The surface this nanobody covers is largely helical, with hydrophobic and aromatic side chains lying among polar ones and short stretches of loop. It belongs to an Hpt domain-containing protein from a Chitinophagaceae bacterium.

Target sequence: MSEDLIDYSFLEELSGGAPQYKYDILGIFLDTMNEGLHNLANHITSDDFEAIEKQAHALKSPSGIVKVKGMHEIFQKIEHLGRERTGKEEIMQLFAEVQSTYQAAKPILEEERAKNEKLLDKEE

Starting nanobody sequence: QVQLQESGGGLVQPGGSLRLSCIASGRTSSIFATGWFRQVPGKERTFVSGIIFRGGKTYYVNSVKGRFTISRDRAKNTVYLQMNSLKPEDTAVYYCAAATAETSELYWGQGTQVTVSS

In silico complex, binder last:
Amino acid sequence: MSEDLIDYSFLEELSGGAPQYKYDILGIFLDTMNEGLHNLANHITSDDFEAIEKQAHALKSPSGIVKVKGMHEIFQKIEHLGRERTGKEEIMQLFAEVQSTYQAAKPILEEERAKNEKLLDKEE
Amino acid sequence: QVQLQESGGGLVQPGGSLRLSCIASGRTSSIFATGWFRQVPGKERTFVSGIIFRGGKTYYVNSVKGRFTISRDRAKNTVYLQMNSLKPEDTAVYYCAAATAETSELYWGQGTQVTVSS
Repeated sequence: MSEDLIDYSFLEELSGGAPQYKYDILGIFLDTMNEGLHNLANHITSDDFEAIEKQAHALKSPSGIVKVKGMHEIFQKIEHLGRERTGKEEIMQLFAEVQSTYQAAKPILEEERAKNEKLLDKEE
Repeated sequence: QVQLQESGGGLVQPGGSLRLSCIASGRTSSIFATGWFRQVPGKERTFVSGIIFRGGKTYYVNSVKGRFTISRDRAKNTVYLQMNSLKPEDTAVYYCAAATAETSELYWGQGTQVTVSS
């Protein structure tokens, strides 16, 4: 279930499995997604297609570090529509989809982060 | 793409010091983290140290904490590993690796030999 939604293999390789390292990268991902999705929603509401393109572009990068299934592709589609300055209704549908995907992934990622925090406590 | 070149390895006595360098070229602006790994013949490559460029936070495997220090010179596109109080068990080929946000793969250097022997 979580393996299908989230691929941790790159995080493990990068971090060497080190709990502090994994904890921090997961936190950066969560903070970046929370802020970025909020900003993207505002840009969509404002019909600011240039800002939509730029924000969607920036959100593709975190998807390479913590790989949540489908998110990279959705941001790529939103980025393209923003660049073309068209398709607000499709952008809204794609945003709802990526928001739903992230909401499903978020508690799983938070639990993984909490597991690594517990390991730090044991290393005292 | 990103290319990495390590340097600074060599032969030292136990208790000695070495500083490894990892110079990055190519699309270096996309690198978000760099790390050092080491490999002993017949064993898998293992994590030694890492640095996340955003915020500059550093990470170490327990066996090197307090002895090794990773650092970054942003202007030179170079990451260093200062290795102090070296022990024979630190003997290995040391590899630099870089992570970019554009792919889910590490870019690797060719390695530099560190030998700690009396």

All structures and binding effects described here are computed, not measured. Numbering is sequential along each chain, with no antibody scheme applied.

At the outset, the binder's CDR1 and CDR3 share the target's Phe10 and Leu14. CDR2 covers the target helix bearing Tyr21, Asp24 and Ile28, and framework Phe47 meets the target's Ser15 and Gly16. Each variant alters the running best, initially this design.

Introduced into the binder's CDR1, Phe32 to Tyr is a predicted setback for binding. Phenylalanine lies against the target's Phe10, Leu14 and Ile65, whereas tyrosine keeps only Ile65, and binder Ala99 also loses Leu14. The added hydroxyl may unsettle this nonpolar cluster, and phenylalanine stays.

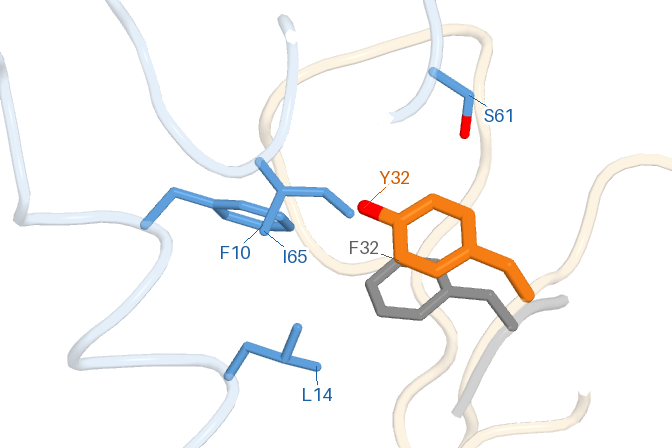
Binder Phe32 to Tyr near target Phe10, Leu14, Ser61 and Ile65, with the old side chain gray, the new one orange and target residues blue. In every panel, a dashed line is a polar contact in that particular model; the text counts only contacts that most of the models share.

The predicted effect of Ala33 to Ser in CDR1 with Glu105 to Arg in CDR3 is an improvement in binding. Alanine only grazes the target's Leu14 and Tyr21, but serine's small hydroxyl hydrogen-bonds to Tyr21. Position 105 remains marginal to the interface. Binder Phe32 trades the target's Leu14 for Ile25, and binder Ala101 gains Ile65. The hydrogen bond is a plausible cause, though the substitutions are not tested separately. Both carry forward.

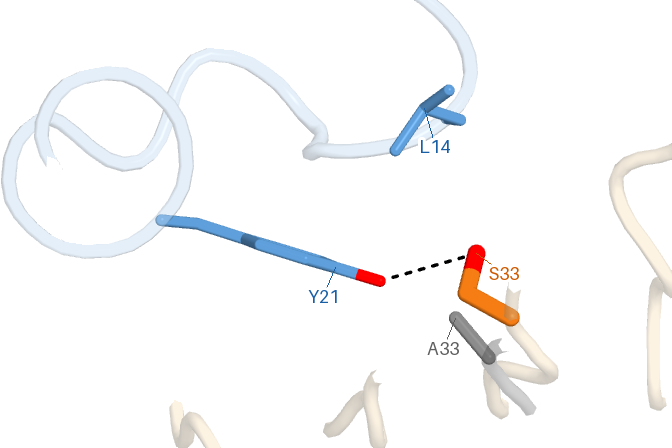
Binder Ala33 to Ser, with target Leu14 and Tyr21.

As far as binding goes, Ile51 to Phe in CDR2 is predicted to be detrimental. Either side chain merely brushes the target's Tyr21, yet binder Ala99 loses Leu14 and binder Ser104 loses Phe10. The larger ring may disturb the nanobody's own packing, and it is not kept.

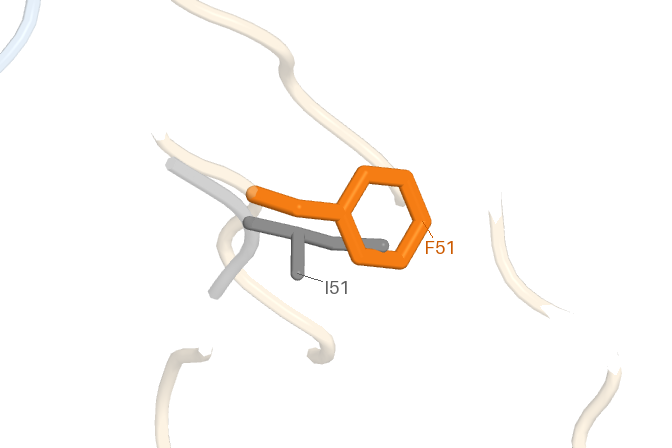
Binder Ile51 to Phe, with no target residue near enough to draw.

Ser33 to Leu, Ile51 to Asn, Tyr59 to Phe and Ala101 to Leu, spanning all three CDRs, likely make a far poorer binder than the running best. The variant cannot be placed reliably on the target. It removes the hydroxyls that bond to the target's Tyr21 and Asp24, and adds bulk where alanine fits against Ser61, Gly64 and Ile65. Any of these could matter, and the set is discarded.

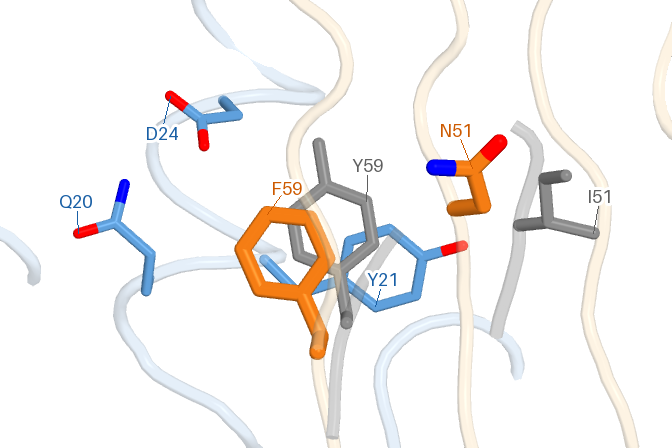
Binder Tyr59 to Phe and Ile51 to Asn, with target Gln20, Tyr21 and Asp24.

Introduced into the binder that now carries Ser33 and Arg105, Phe32 to Tyr is a predicted improvement for binding. Both rings rest on the target's Ile25 and Ile65, and binder Phe47 gains Ala18. Since position 32 has already left the target's Phe10 and Leu14, the hydroxyl may no longer cost anything there, although the gain itself is not well explained. Tyr32 joins the running best.

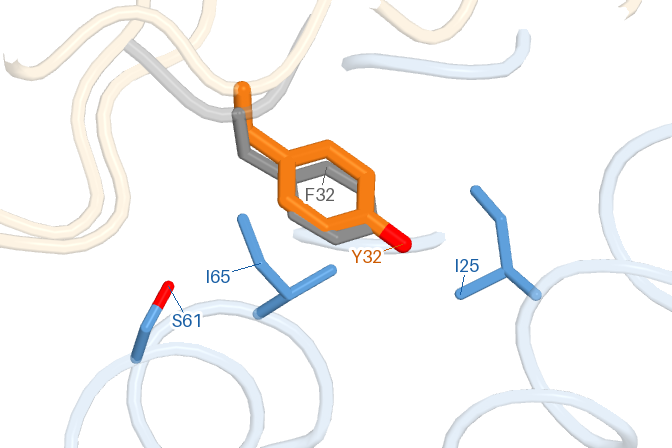
Binder Phe32 to Tyr, with target Ile25, Ser61 and Ile65.

The computed effect of Gly56 to Asp in CDR2 is a large reduction in binding. Neither residue makes lasting contact with the target, but binder Ala101 loses Gly64 and Ile65, and binder Ser104 loses Phe10. How the change reaches CDR3 is unclear. The running best keeps its glycine.

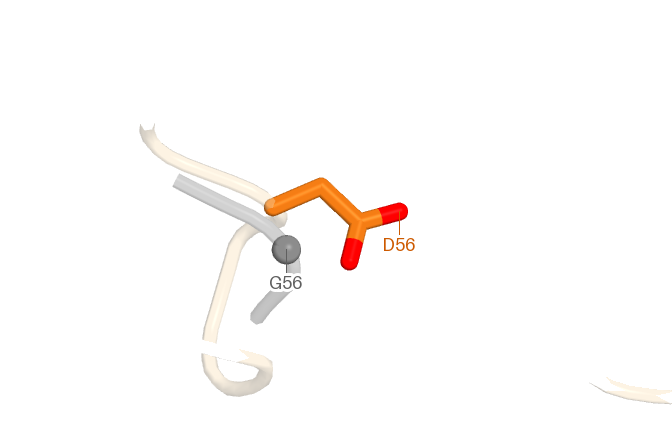
Binder Gly56 to Asp, with no target residue within drawing range.

For binding the target, Tyr59 to Arg in CDR2 is predicted to be detrimental. Arginine still lies along the target's Gln20, Tyr21 and Asp24, and turns the hydrogen bond with Asp24 into a salt bridge. The target's Ser15 and Gly16 pass from binder Phe47 to Phe37, while binder Ile52 gains Ile28 and Ala101 loses Gly64. Charge pairing apparently cannot replace the rigid aromatic ring, so tyrosine remains.

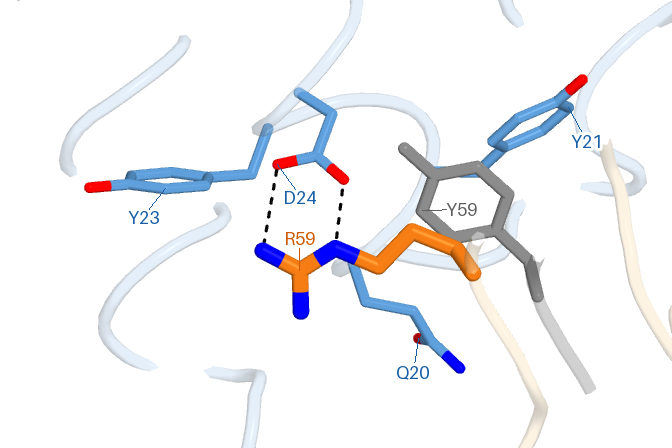
Binder Tyr59 to Arg, with target Gln20, Tyr21, Tyr23 and Asp24.

With Tyr32 to Lys, Ile52 to Val, Tyr59 to Thr and Ala99 to Pro, the nanobody is likely a much poorer binder than the running best. No dependable complex emerges. The set puts a charge beside the target's Ile25 and Ile65, shortens the side chains covering its Tyr21, and constrains the CDR3 backbone over its Leu14. These effects cannot be separated, and none of the substitutions is retained.

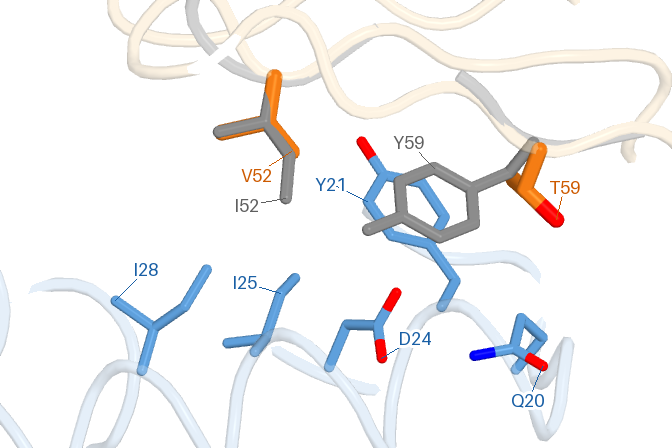
Binder Tyr59 to Thr and Ile52 to Val, laid onto the earlier design's pose, with target Gln20, Tyr21, Asp24, Ile25 and Ile28.

Introduced into CDR3, Glu102 to Asp is predicted to be neutral for binding. Glutamate has no persistent partner, aspartate only skims the target's His72, and binder Ala101 loses Gly64. Shortening a peripheral acid seems to matter little, and the running best stands.

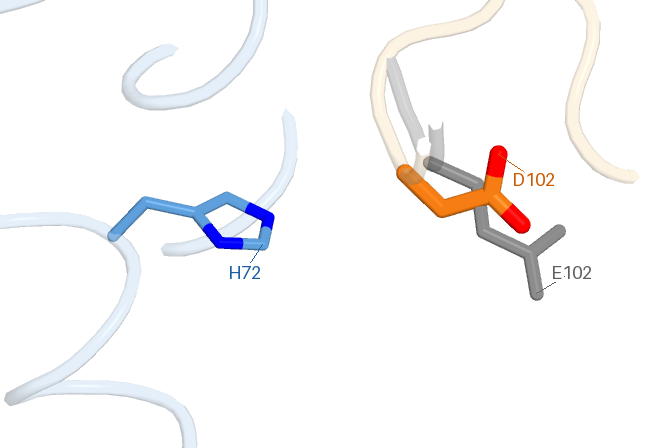
Binder Glu102 to Asp, with target His72.

The predicted effect of Tyr32 to Arg with Ala99 to Ile is a large drop in binding. The model finds no trustworthy docking arrangement. Arginine brings charge to the target's Ile25 and Ile65, while branched isoleucine may crowd the space alanine occupies against Leu14. Either could be responsible, and the pair is dropped.

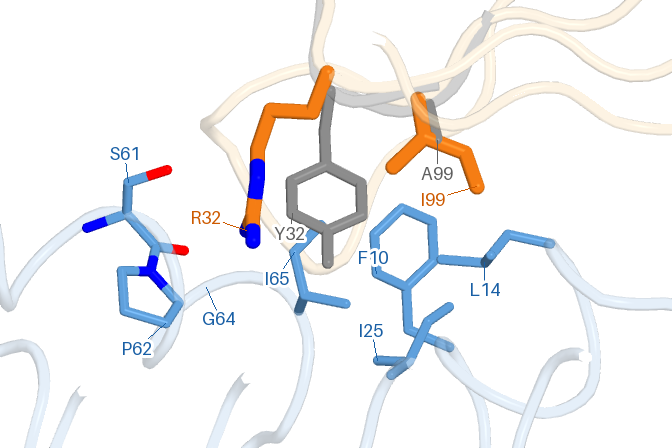
Binder Ala99 to Ile and Tyr32 to Arg, laid onto the earlier design's pose, with target residues including Phe10, Leu14, Ile25 and Ile65.

As far as binding goes, Thr100 to Ile in CDR3 is computed to be beneficial. Threonine lightly touches the target's Phe10 and Ile65, isoleucine only Phe10, and binder Ser104 loses a hydrogen bond to the target's Lys67. These contacts do not explain the gain. Ile100 carries forward.

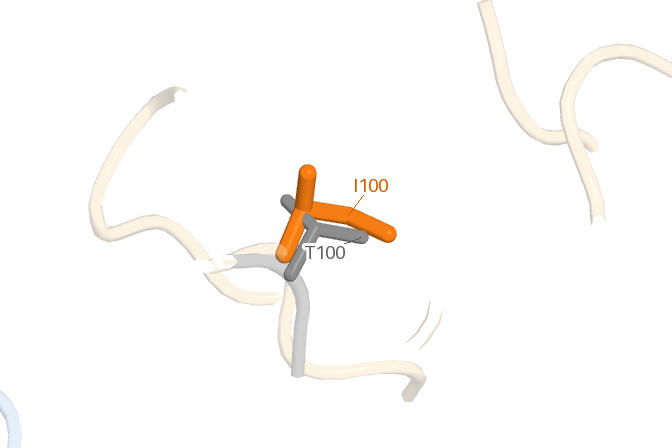
Binder Thr100 to Ile, with no target residue close enough to show.

Tyr59 to Leu in CDR2 and Leu106 to Tyr in CDR3 likely give a far poorer binder than the running best. Leu59 loses the target's Gln20 and the hydrogen bond to Asp24. Tyr106 bonds to the backbone of the target's Leu14 but gives up Phe10. Binder Phe47 also leaves Ser15 and Gly16, and Ile52 leaves Tyr21. The new bond apparently cannot repay such widespread losses, and neither substitution is kept.

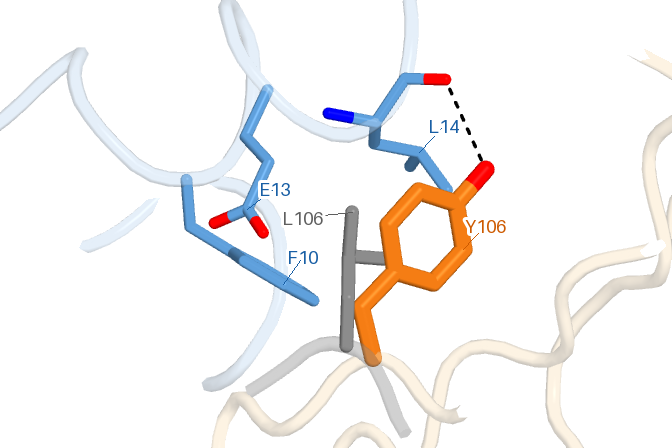
Binder Leu106 to Tyr, with target Phe10, Glu13 and Leu14.

Introduced together, Ile52 to Leu in CDR2 and Ala101 to Ser in CDR3 leave predicted binding about the same. Leucine covers the target's Tyr21 and Ile25 as isoleucine does. Serine hydrogen-bonds to the target's Ser61 and keeps Ile65, but loses Gly64. The running best is unchanged.

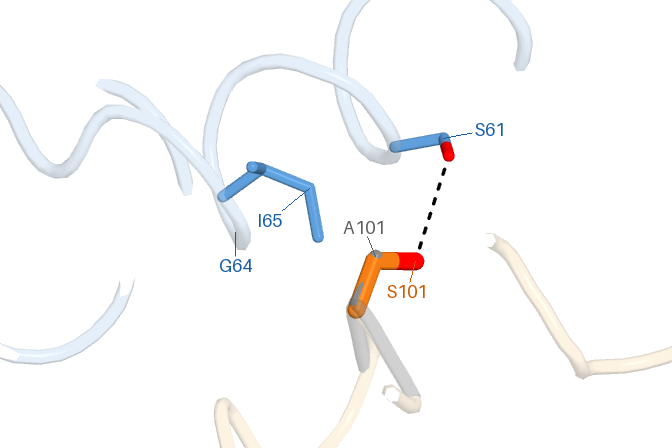
Binder Ala101 to Ser, with target Ser61, Gly64 and Ile65.

The modelled effect of Ile52 to Leu with Glu102 to Asp on binding is neutral. Position 52 again holds the target's Tyr21 and Ile25, and either acid just reaches its His72. Both substitutions conserve chemistry and contacts, which probably accounts for the result. Neither is adopted here.

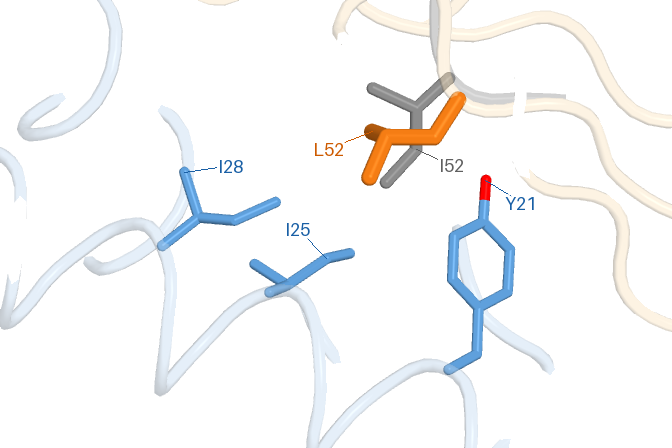
Binder Ile52 to Leu, with target Tyr21, Ile25 and Ile28.

For binding the target, Tyr32 to Leu with Ile52 to Phe is predicted to be detrimental. Leucine preserves the contact with the target's Ile65, and phenylalanine adds Ile28 to Tyr21 and Ile25, while binder Ala101 loses Gly64. Wider contact need not mean a better fit, though which substitution is costly remains unresolved. Both are set aside.

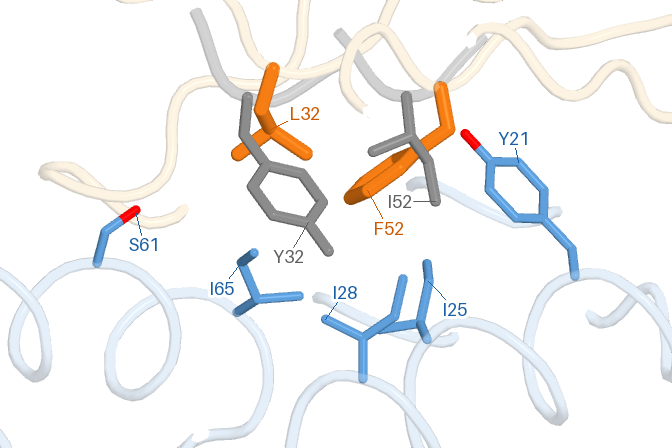
Binder Ile52 to Phe and Tyr32 to Leu, with target Tyr21, Ile25, Ile28, Ser61 and Ile65.

Gly55 to Asn and Gly56 to Asp in CDR2, with Ile100 to Asp and Glu102 to Asp in CDR3, likely make a better binder than the running best. The new residues stay peripheral: Asn55 grazes the target's Ile28, Asp100 its Phe10, and Asp102 its Lys60 and His72, while Asp56 has no stable partner. Binder Arg54 gains Ile28 and a hydrogen bond to Thr32, and binder Tyr32 regains Ile25, although Ile52 loses Ile25 and Ala101 loses Gly64. The loops may settle differently as a whole, since Asp56 alone is strongly unfavorable in the earlier background. All four carry forward.

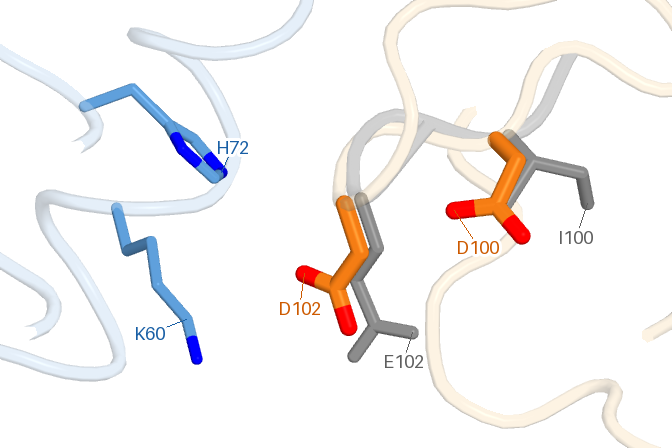
Binder Glu102 to Asp and Ile100 to Asp, with target Lys60 and His72.

Introduced into CDR3, Ala99 to Leu with Asp100 to Tyr is a major predicted setback for binding. No convincing bound structure results. Alanine fits against the target's Phe10 and Leu14, with aspartate at the edge of Phe10, so larger side chains may prevent close approach. The pair is rejected.

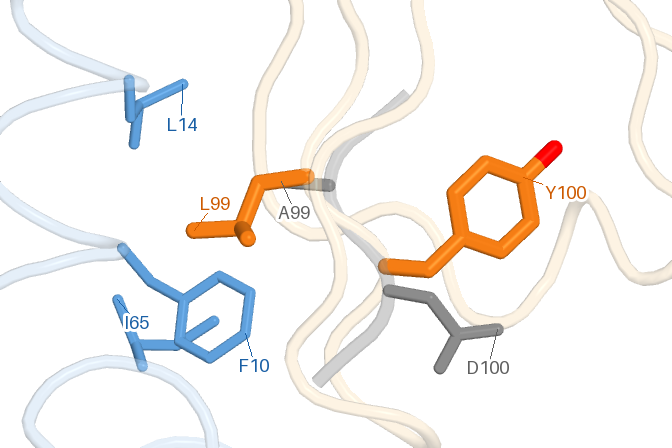
Binder Ala99 to Leu and Asp100 to Tyr, with target Phe10, Leu14 and Ile65.

The predicted effect of Ala101 to Ser alone on binding is neutral. Serine retains the target's Ser61 and Ile65 and a backbone hydrogen bond to His72, and adds a hydrogen bond to Ser61. That bond may only offset the cost of stripping water from the hydroxyl. Alanine stays.

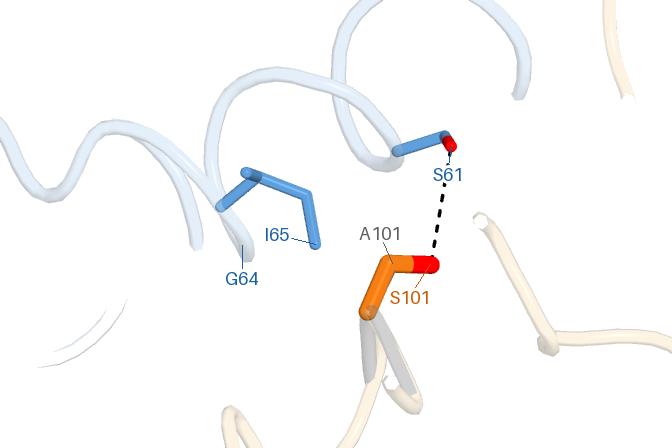
Binder Ala101 to Ser, with target Ser61, Gly64 and Ile65.

The best design overall carries Tyr32, Ser33, Asn55, Asp56, Asp100, Asp102 and Arg105. It is predicted to bind far better than the starting nanobody, through a confidently modelled interface.

Final nanobody sequence: QVQLQESGGGLVQPGGSLRLSCIASGRTSSIYSTGWFRQVPGKERTFVSGIIFRNDKTYYVNSVKGRFTISRDRAKNTVYLQMNSLKPEDTAVYYCAAADADTSRLYWGQGTQVTVSS

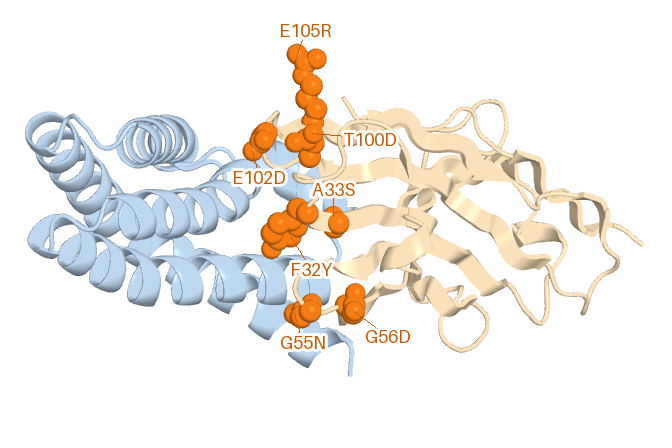
The whole final complex, with the target pale blue, the binder pale orange and side chains that differ from the start as orange spheres.

On this target, the predictions favor close nonpolar packing bordered by polar bonds. The target's Phe10 and Leu14 suit a small Ala99 alongside Leu106, and its Ile25 and Ile65 suit an aromatic binder residue 32, with tyrosine preferred once Ser33 and Arg105 are present. Around the target's Tyr21, the binder uses Phe47, isoleucine or leucine at 52, and Tyr59, whose hydroxyl joins the Lys57 salt bridge in holding the target's Asp24. Binder Arg54 bonds to the target's Thr32, binder Ser104 to its Gly64 and Lys67, and alanine or serine at 101 fits against its Ser61 and Ile65.

The predictions disfavor replacing binder Tyr59 or Ile51. They also caution against positive charge at 32 and larger residues at 99, though that evidence comes only from combined substitutions. An added hydrogen bond or salt bridge does not ensure a predicted gain, and peripheral positions such as 56 and 100 are best judged together with their neighbors.